Researcher: A phenylalanine on a loop marks this site on the molybdopterin synthase sulfur carrier subunit from the Terrabacteria group. The binder is a nanobody.

Target sequence: MATIRIPTPMRRYTNGERLITVTAGTLAAAIADLDRRFPGVRERLLDGEGQLHRFVSVFVGEEDVRLLQGLETPVDEQTEISIIPAMAGGGH

Starting nanobody: QVQLVESGGGLVQAGGSLRLSCTASGYTGPFHIMAWYRQAPGKERELVAAITVYGLAEYADSVKGRFTISRDNTKNTVSLQMDSLKPEDTAVYYCNAQIISVKENVAEHFWGQGTQVTVSS

Here is the predicted structure of the unmutated complex.
């Protein structure tokens, strides 16, 4: 089981929970597991082509997954996943 | 002491071009995101364009095809090439840079003072 840290702007999609334990093997599988339990979360993280939104950063430990294997980055029981939505939107 | 300094604003006729530049100091690593926002009188500040440290860019619909954002990570600079300018592009343009804090699970924003762009008809 891996742990996902949910950023404040997304907590309305996870019933207010900050930390979610997910079954993992890859980051993609962890996101799919998260969305099964909290429908709608996937659309906040992935675009219509199934890739991370450009300005959503995901870290496995201290490493940005874009410097690793992206959605195929391995995750295990020791893994802490941080979701950081960048880009305070254009004034909203 | 992160400081962002914009340059390149001014007055230009409709259909013309300007290039904005912004240099950051007081931070040794590359910012995760650099961006341009603008604010016209009586309007909310809006995103114009943003670019990640990896070169992934996004644009407001109103400027797509006319504006191009670019950055130099070694000098911590970001530029905005603005072509085919329209009077509705008139605004104060602000440079923005962001540092991601994994520990705090947030992005920290830094802002320049702004540079005026005025497009006359």

How do they meet?

Modeller: Every structure and binding outcome here is a computed prediction, not an assay result. Numbering runs sequentially along each chain, without an antibody scheme. That phenylalanine, target Phe55, nestles among CDR1 and CDR2 side chains. Binder Tyr54 reaches target Asp64, Arg66 and Leu67, while CDR3 lies across the strands bearing target Arg5, Phe59 and Ile84.

Researcher: What happens when the nanobody takes p.Ala57Gly, p.Glu58Asp and p.Val102Arg together?

Modeller: They are predicted to destabilize the complex greatly. In CDR2, Ala57 originally grazes target Arg54 and Glu58 rests on target Phe55. In CDR3, Val102 touches target Phe59 and hydrogen-bonds through its backbone to target Arg5. A second arginine there might be repelled, but the variant has no reliable pose, so the cause stays open.

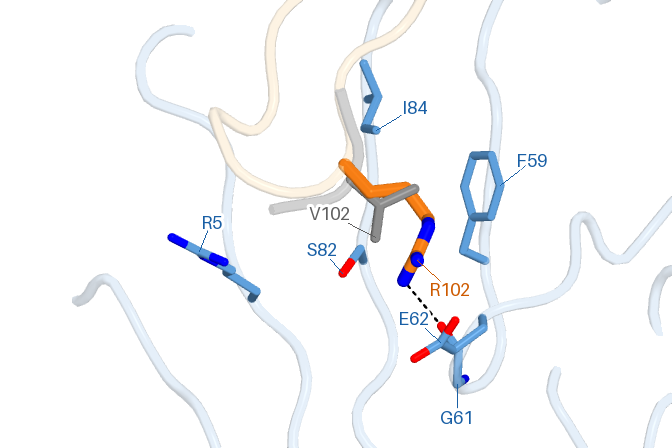
The p.Val102Arg edit, with the old side chain in gray, the new in orange, and target residues including Arg5, Phe59 and Ile84 in blue. The close-ups each come from a single predicted structure, whose polar contacts are dashed; only those that persist from model to model count as bonds in the text.

Researcher: What about p.Asn105Leu in CDR3?

Modeller: This edit is predicted to stabilize the complex, and it enters the working design. Asparagine lies against target Arg5 alone, whereas leucine also reaches target Pro7, Ser82 and Ile84. Its branched hydrocarbon probably suits the nonpolar proline and isoleucine surfaces better than an amide does.

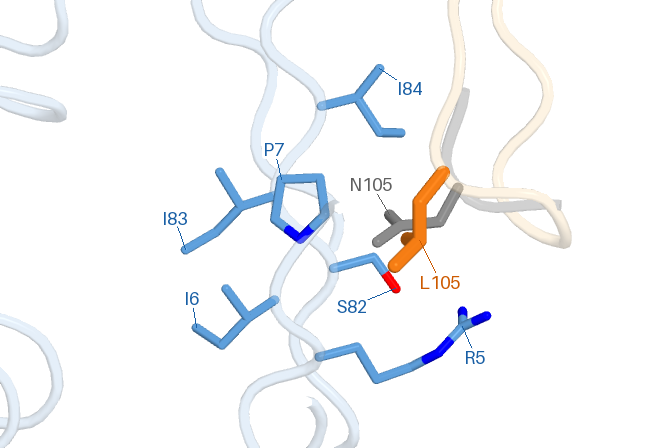
The p.Asn105Leu edit beside target Arg5, Pro7, Ser82 and Ile84.

Researcher: And adding p.Tyr54Glu, p.Lys103Phe and p.His109Ala?

Modeller: A large destabilization is predicted. Binder Tyr54 hydrogen-bonds to target Asp64 and leans on it and the helical Arg66 and Leu67; glutamate retains only Arg66. In CDR3, position 103 keeps its backbone bond to target Arg5, while 109 shifts from target Gly89 to Met87. Other contacts with target Arg54, Phe55 and Ala86 disappear. Replacing a ring with an acid near an aspartate is a plausible cause, though it isn't isolated.

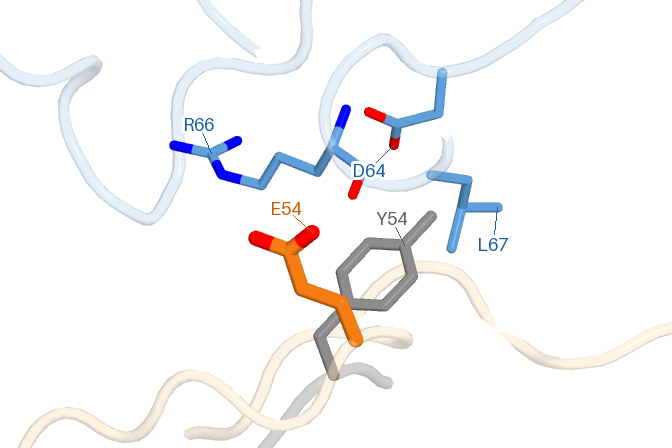
The p.Tyr54Glu edit with target Asp64, Arg66 and Leu67.

Researcher: How does p.Thr52Val in CDR2 fare?

Modeller: It is predicted to destabilize the complex. Threonine sits against target Phe55, but valine finds no lasting contact. Binder Ile33 and Ala50 also leave that ring, and binder Tyr54 loses its hydrogen bond to target Asp64, although binder His32 gains one and binder Glu58 meets target Arg54. The two side chains are similar in size, so the hydroxyl may help organize the loop.

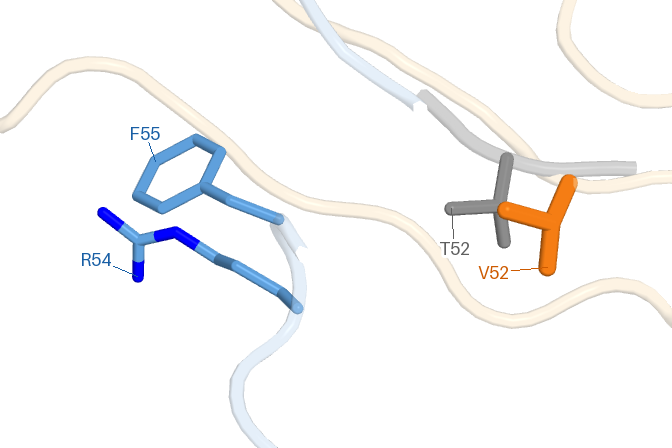
The p.Thr52Val edit near target Arg54 and Phe55.

Researcher: What of p.Ile33His, p.Glu58Gln and p.Gln98Val, one in each CDR?

Modeller: Predicted stability is about the same, so the working design stands. Histidine touches target Phe55 and Ala86 as isoleucine does. Binder Gln58 stays on Phe55 but lacks glutamate's salt bridge to target Arg54, and position 98 only skims the target either way. Binder His109 and Trp111 pick up target Ala88. Either the salt bridge matters little or the changes offset each other.

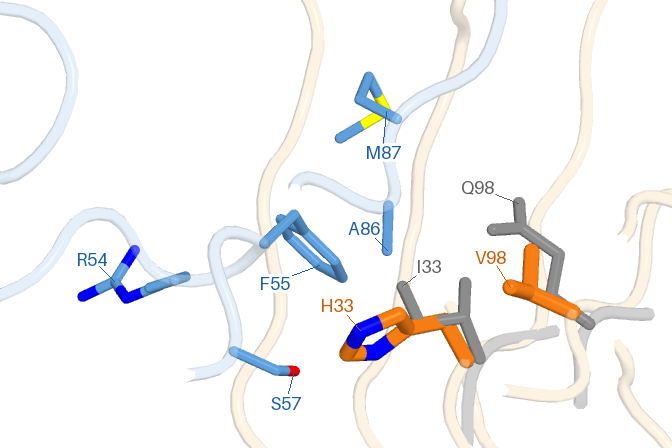
The p.Ile33His and p.Gln98Val edits with target Phe55, Ala86 and Met87.

Researcher: What does p.Leu105Gly do?

Modeller: Glycine is predicted to destabilize the complex. Leucine's spread over target Arg5, Pro7, Ser82 and Ile84 shrinks to a faint brush with Arg5 and Ile84. New contacts from binder Gln98 and His109 to target Met87 don't compensate, which suggests that covering this patch matters.

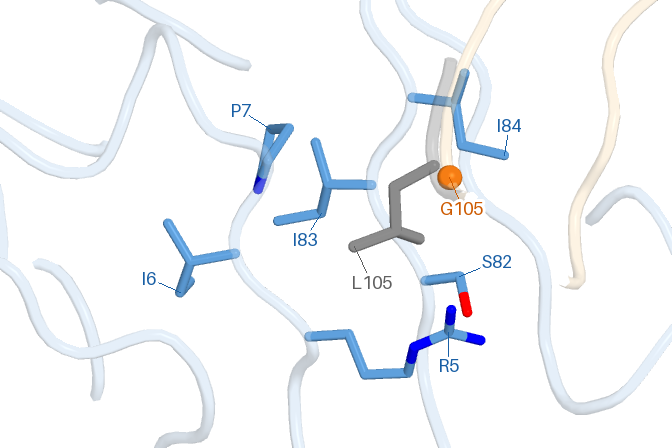
The p.Leu105Gly edit beside target Arg5, Pro7, Ser82 and Ile84.

Researcher: Suppose the variant carries p.Leu56His, p.Leu105Arg and p.Ala107Leu.

Modeller: The prediction is a severely destabilized complex. In the working design, Leu56 touches target Arg54 and Arg66, Leu105 covers the patch around target Pro7, and Ala107 meets target Ala86. No trustworthy arrangement emerges for the variant. Repulsion from target Arg5 or crowding at Ala86 is conceivable, but neither can be singled out.

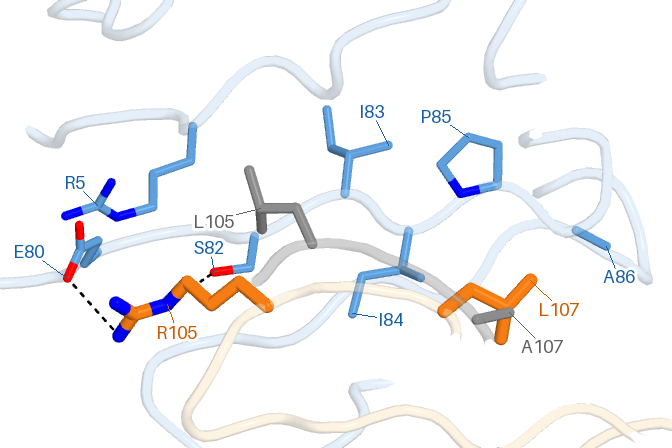
The p.Leu105Arg and p.Ala107Leu edits with target Arg5, Ile84 and Ala86.

Researcher: And p.His109Tyr, toward the end of CDR3?

Modeller: That is predicted to destabilize the complex. Histidine rests against target Gly89, while tyrosine lies on target Met87 and hydrogen-bonds to its backbone. Those contacts look favorable and don't explain the outcome.

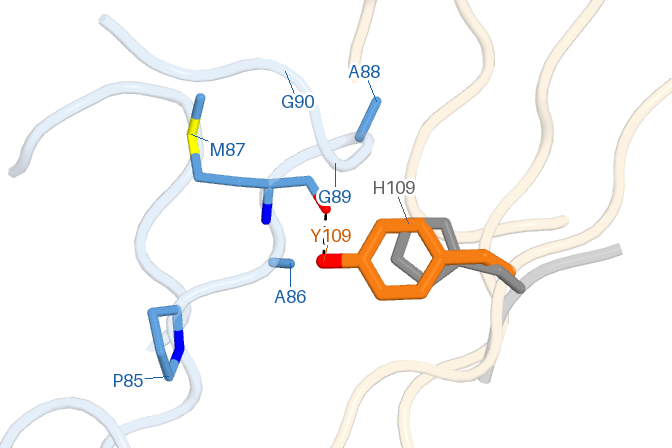
The p.His109Tyr edit alongside target Met87, Ala88 and Gly89.

Researcher: What follows from p.Ser101Ala in the same loop?

Modeller: Essentially no change in stability is predicted. Serine only grazes target Ile84 and alanine has no steady partner, so the hydroxyl seems dispensable. Binder Leu56 also slips off target Arg66. The edit isn't kept.

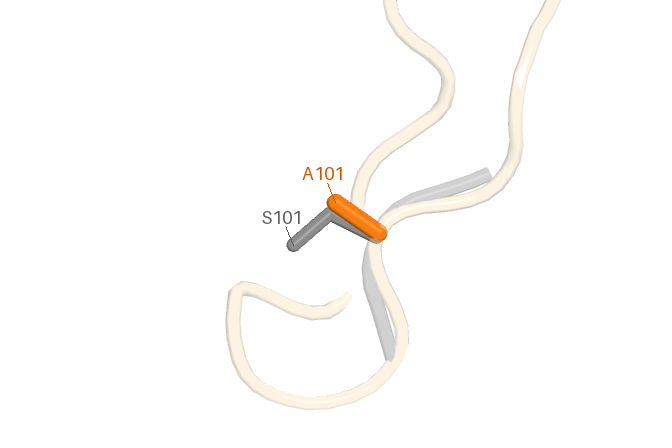
The p.Ser101Ala edit, with no target residue close enough to be drawn.

Researcher: How about p.Ala50Pro in CDR2?

Modeller: The complex is predicted to be about as stable as before, and alanine stays. Both residues touch target Phe55 and Met87, so proline's compact ring apparently fits. Elsewhere, binder Glu58 gains contact with target Arg54 as binder Leu56 loses target Arg66.

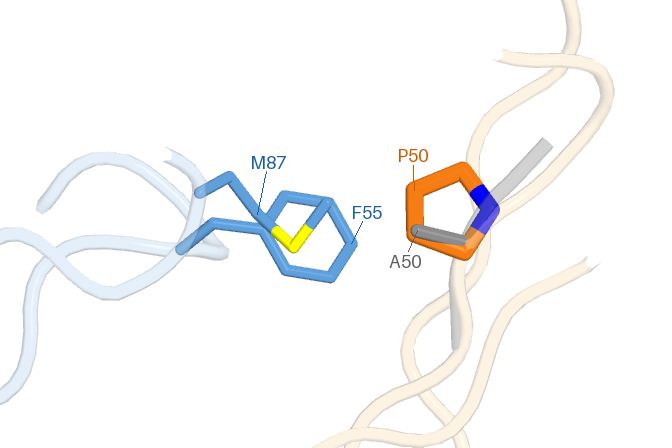
The p.Ala50Pro edit with target Phe55 and Met87.

Researcher: And p.Ile100Glu in CDR3?

Modeller: It is predicted neither to stabilize nor to destabilize the complex appreciably, and isn't carried forward. Isoleucine contacts target Phe59, Ile84 and Ala86. Glutamate keeps Ile84 and hydrogen-bonds to target Ser57, but brings its charge near target Asp64. Binder Leu56, Leu105 and Ala107 also lose some packing. The new bond may balance those costs.

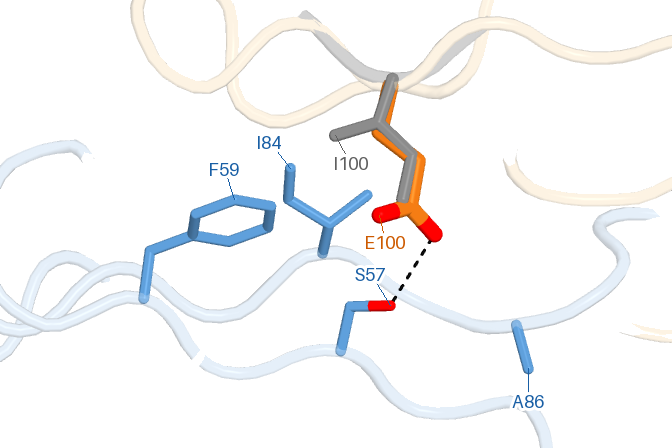
The p.Ile100Glu edit among target Ser57, Phe59, Ile84 and Ala86.

Researcher: What about combining p.Ile33Val, p.Ala57Ile and p.Lys103Arg?

Modeller: Together they are predicted to stabilize the complex, and all three join Leu105 in the working design. Binder Val33 keeps target Phe55 but lets go of Ala86. Binder Ile57 makes a backbone hydrogen bond to target Arg54, which alanine merely brushes. Binder Arg103 preserves lysine's backbone bond to target Arg5. Isoleucine might steady CDR2 for the new bond, but the credit belongs to the set.

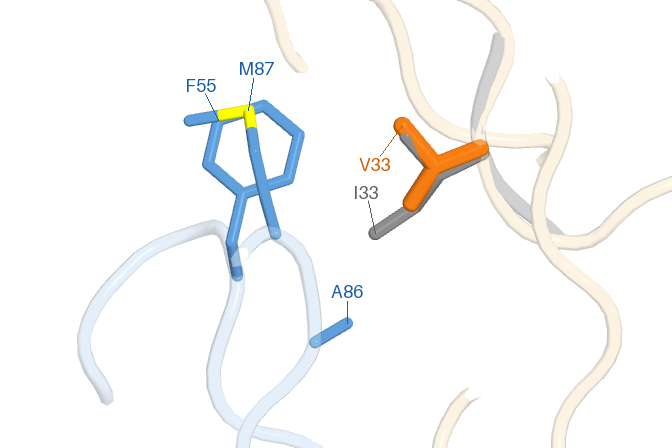
The p.Ile33Val edit near target Phe55, Ala86 and Met87.

Researcher: On that background, what does p.Leu56Trp do?

Modeller: Destabilization is predicted. Leucine spans target Arg54 and Arg66, whereas tryptophan touches only Arg54. Aromatic rings can stack well on arginine, but this one may be too bulky to sit against both.

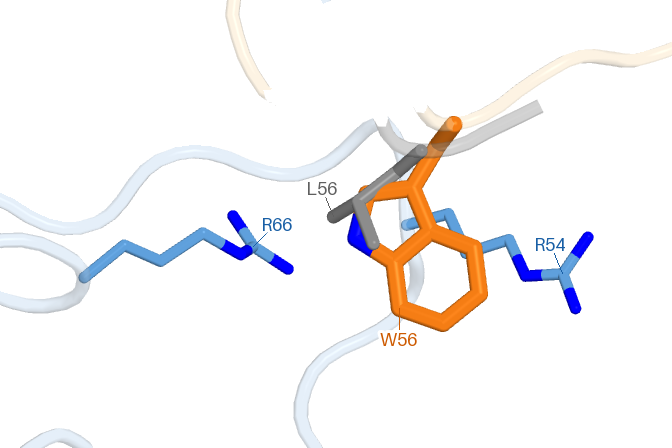
The p.Leu56Trp edit with target Arg54 and Arg66.

Researcher: And next door, p.Ile57Met?

Modeller: Predicted stability holds roughly level, so isoleucine remains. Both residues bond to target Arg54 through the backbone, which probably explains why the side chain can be exchanged.

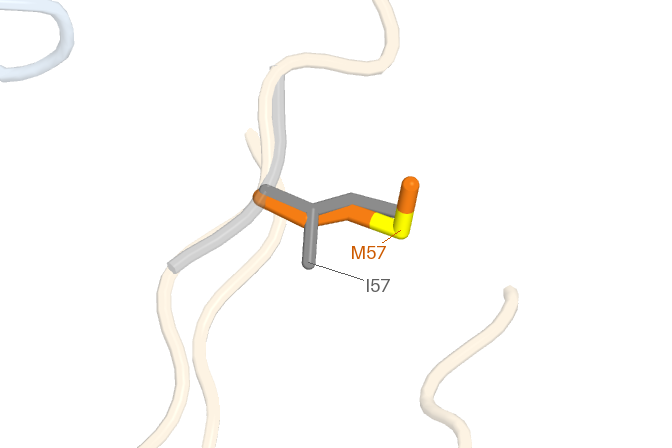
The p.Ile57Met edit, with no target residue near enough to appear.

Researcher: How do p.His32Thr, p.Val33Phe and p.Leu105His fare?

Modeller: They are predicted to destabilize the complex sharply. In CDR1, Thr32 loses histidine's hydrogen bond to target Ser57, while Phe33 keeps target Phe55 and adds Ala86. Binder His105 touches and hydrogen-bonds to target Arg5 but abandons Pro7 and Ser82. Binder Val102 and Arg103 lose their backbone bonds to Arg5, and Val102 leaves target Ile84. CDR3 seems to be unseated, though no single edit can be blamed.

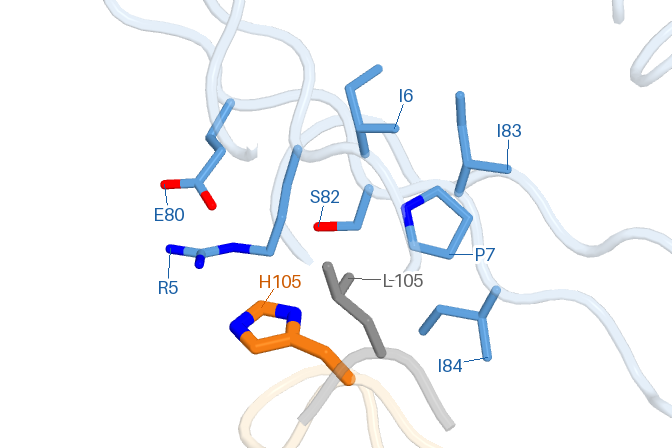
The p.Leu105His edit beside target Arg5, Pro7, Ser82 and Ile84.

Researcher: What about p.Glu58Gly in CDR2?

Modeller: This variant is predicted to stabilize the complex and becomes the working design. Glutamate lies against target Phe55, while glycine scarcely reaches Phe55 or its neighbour Arg54. The contacts don't account for the gain; perhaps glycine relieves crowding or lets the backbone relax.

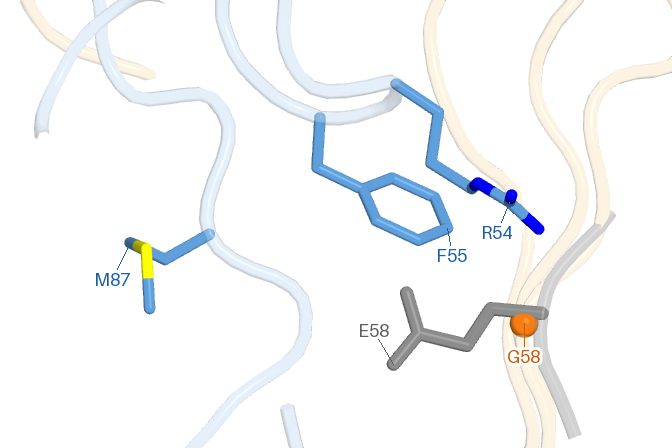
The p.Glu58Gly edit near target Arg54, Phe55 and Met87.

Researcher: Which design comes out best overall?

Modeller: The one carrying p.Ile33Val, p.Ala57Ile, p.Glu58Gly, p.Lys103Arg and p.Asn105Leu. Its complex is predicted to be far more stable than the starting one, with a confidently modelled interface.

Final sequence: QVQLVESGGGLVQAGGSLRLSCTASGYTGPFHVMAWYRQAPGKERELVAAITVYGLIGYADSVKGRFTISRDNTKNTVSLQMDSLKPEDTAVYYCNAQIISVRELVAEHFWGQGTQVTVSS

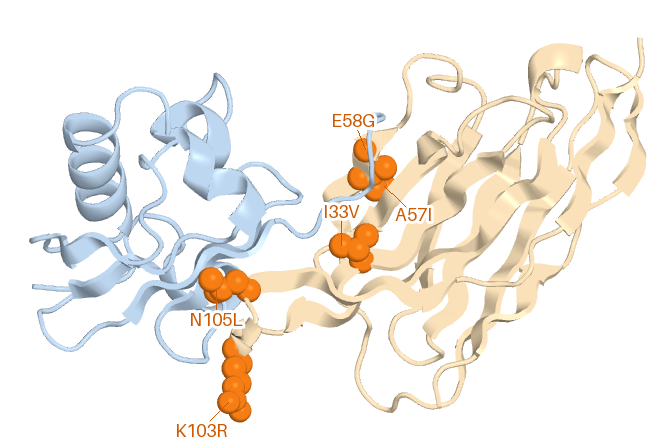
The whole final complex, with the target in pale blue, the binder in pale orange, and side chains that differ from the start as orange spheres.

Researcher: So what does this target want from a binder?

Modeller: The predictions favor compact residues around target Phe55, namely binder Val33, Ala50 and Thr52, with glycine nearby at 58. Binder Tyr54 supplies a ring and a hydrogen bond at target Asp64 and the adjoining helix, binder Leu56 spans target Arg54 and Arg66, and binder His32 bonds to target Ser57.

In CDR3, they favor leucine at 105, covering the patch around target Pro7. Binder Ile100 and Val102 lie over target Phe59 and Ile84, though 100 tolerates glutamate, and the small binder Ala107 sits against target Ala86. Binder positions 57, 102 and 103 hold target arginines through their backbones, so loop placement probably counts there.

They argue against stripping the side chain from binder position 105, replacing the hydroxyl at 52 with a methyl, or putting tryptophan at 56 or tyrosine at 109. Glutamate at 54, arginine at 102, and arginine or histidine at 105 are also suspect, although each appears only alongside other edits.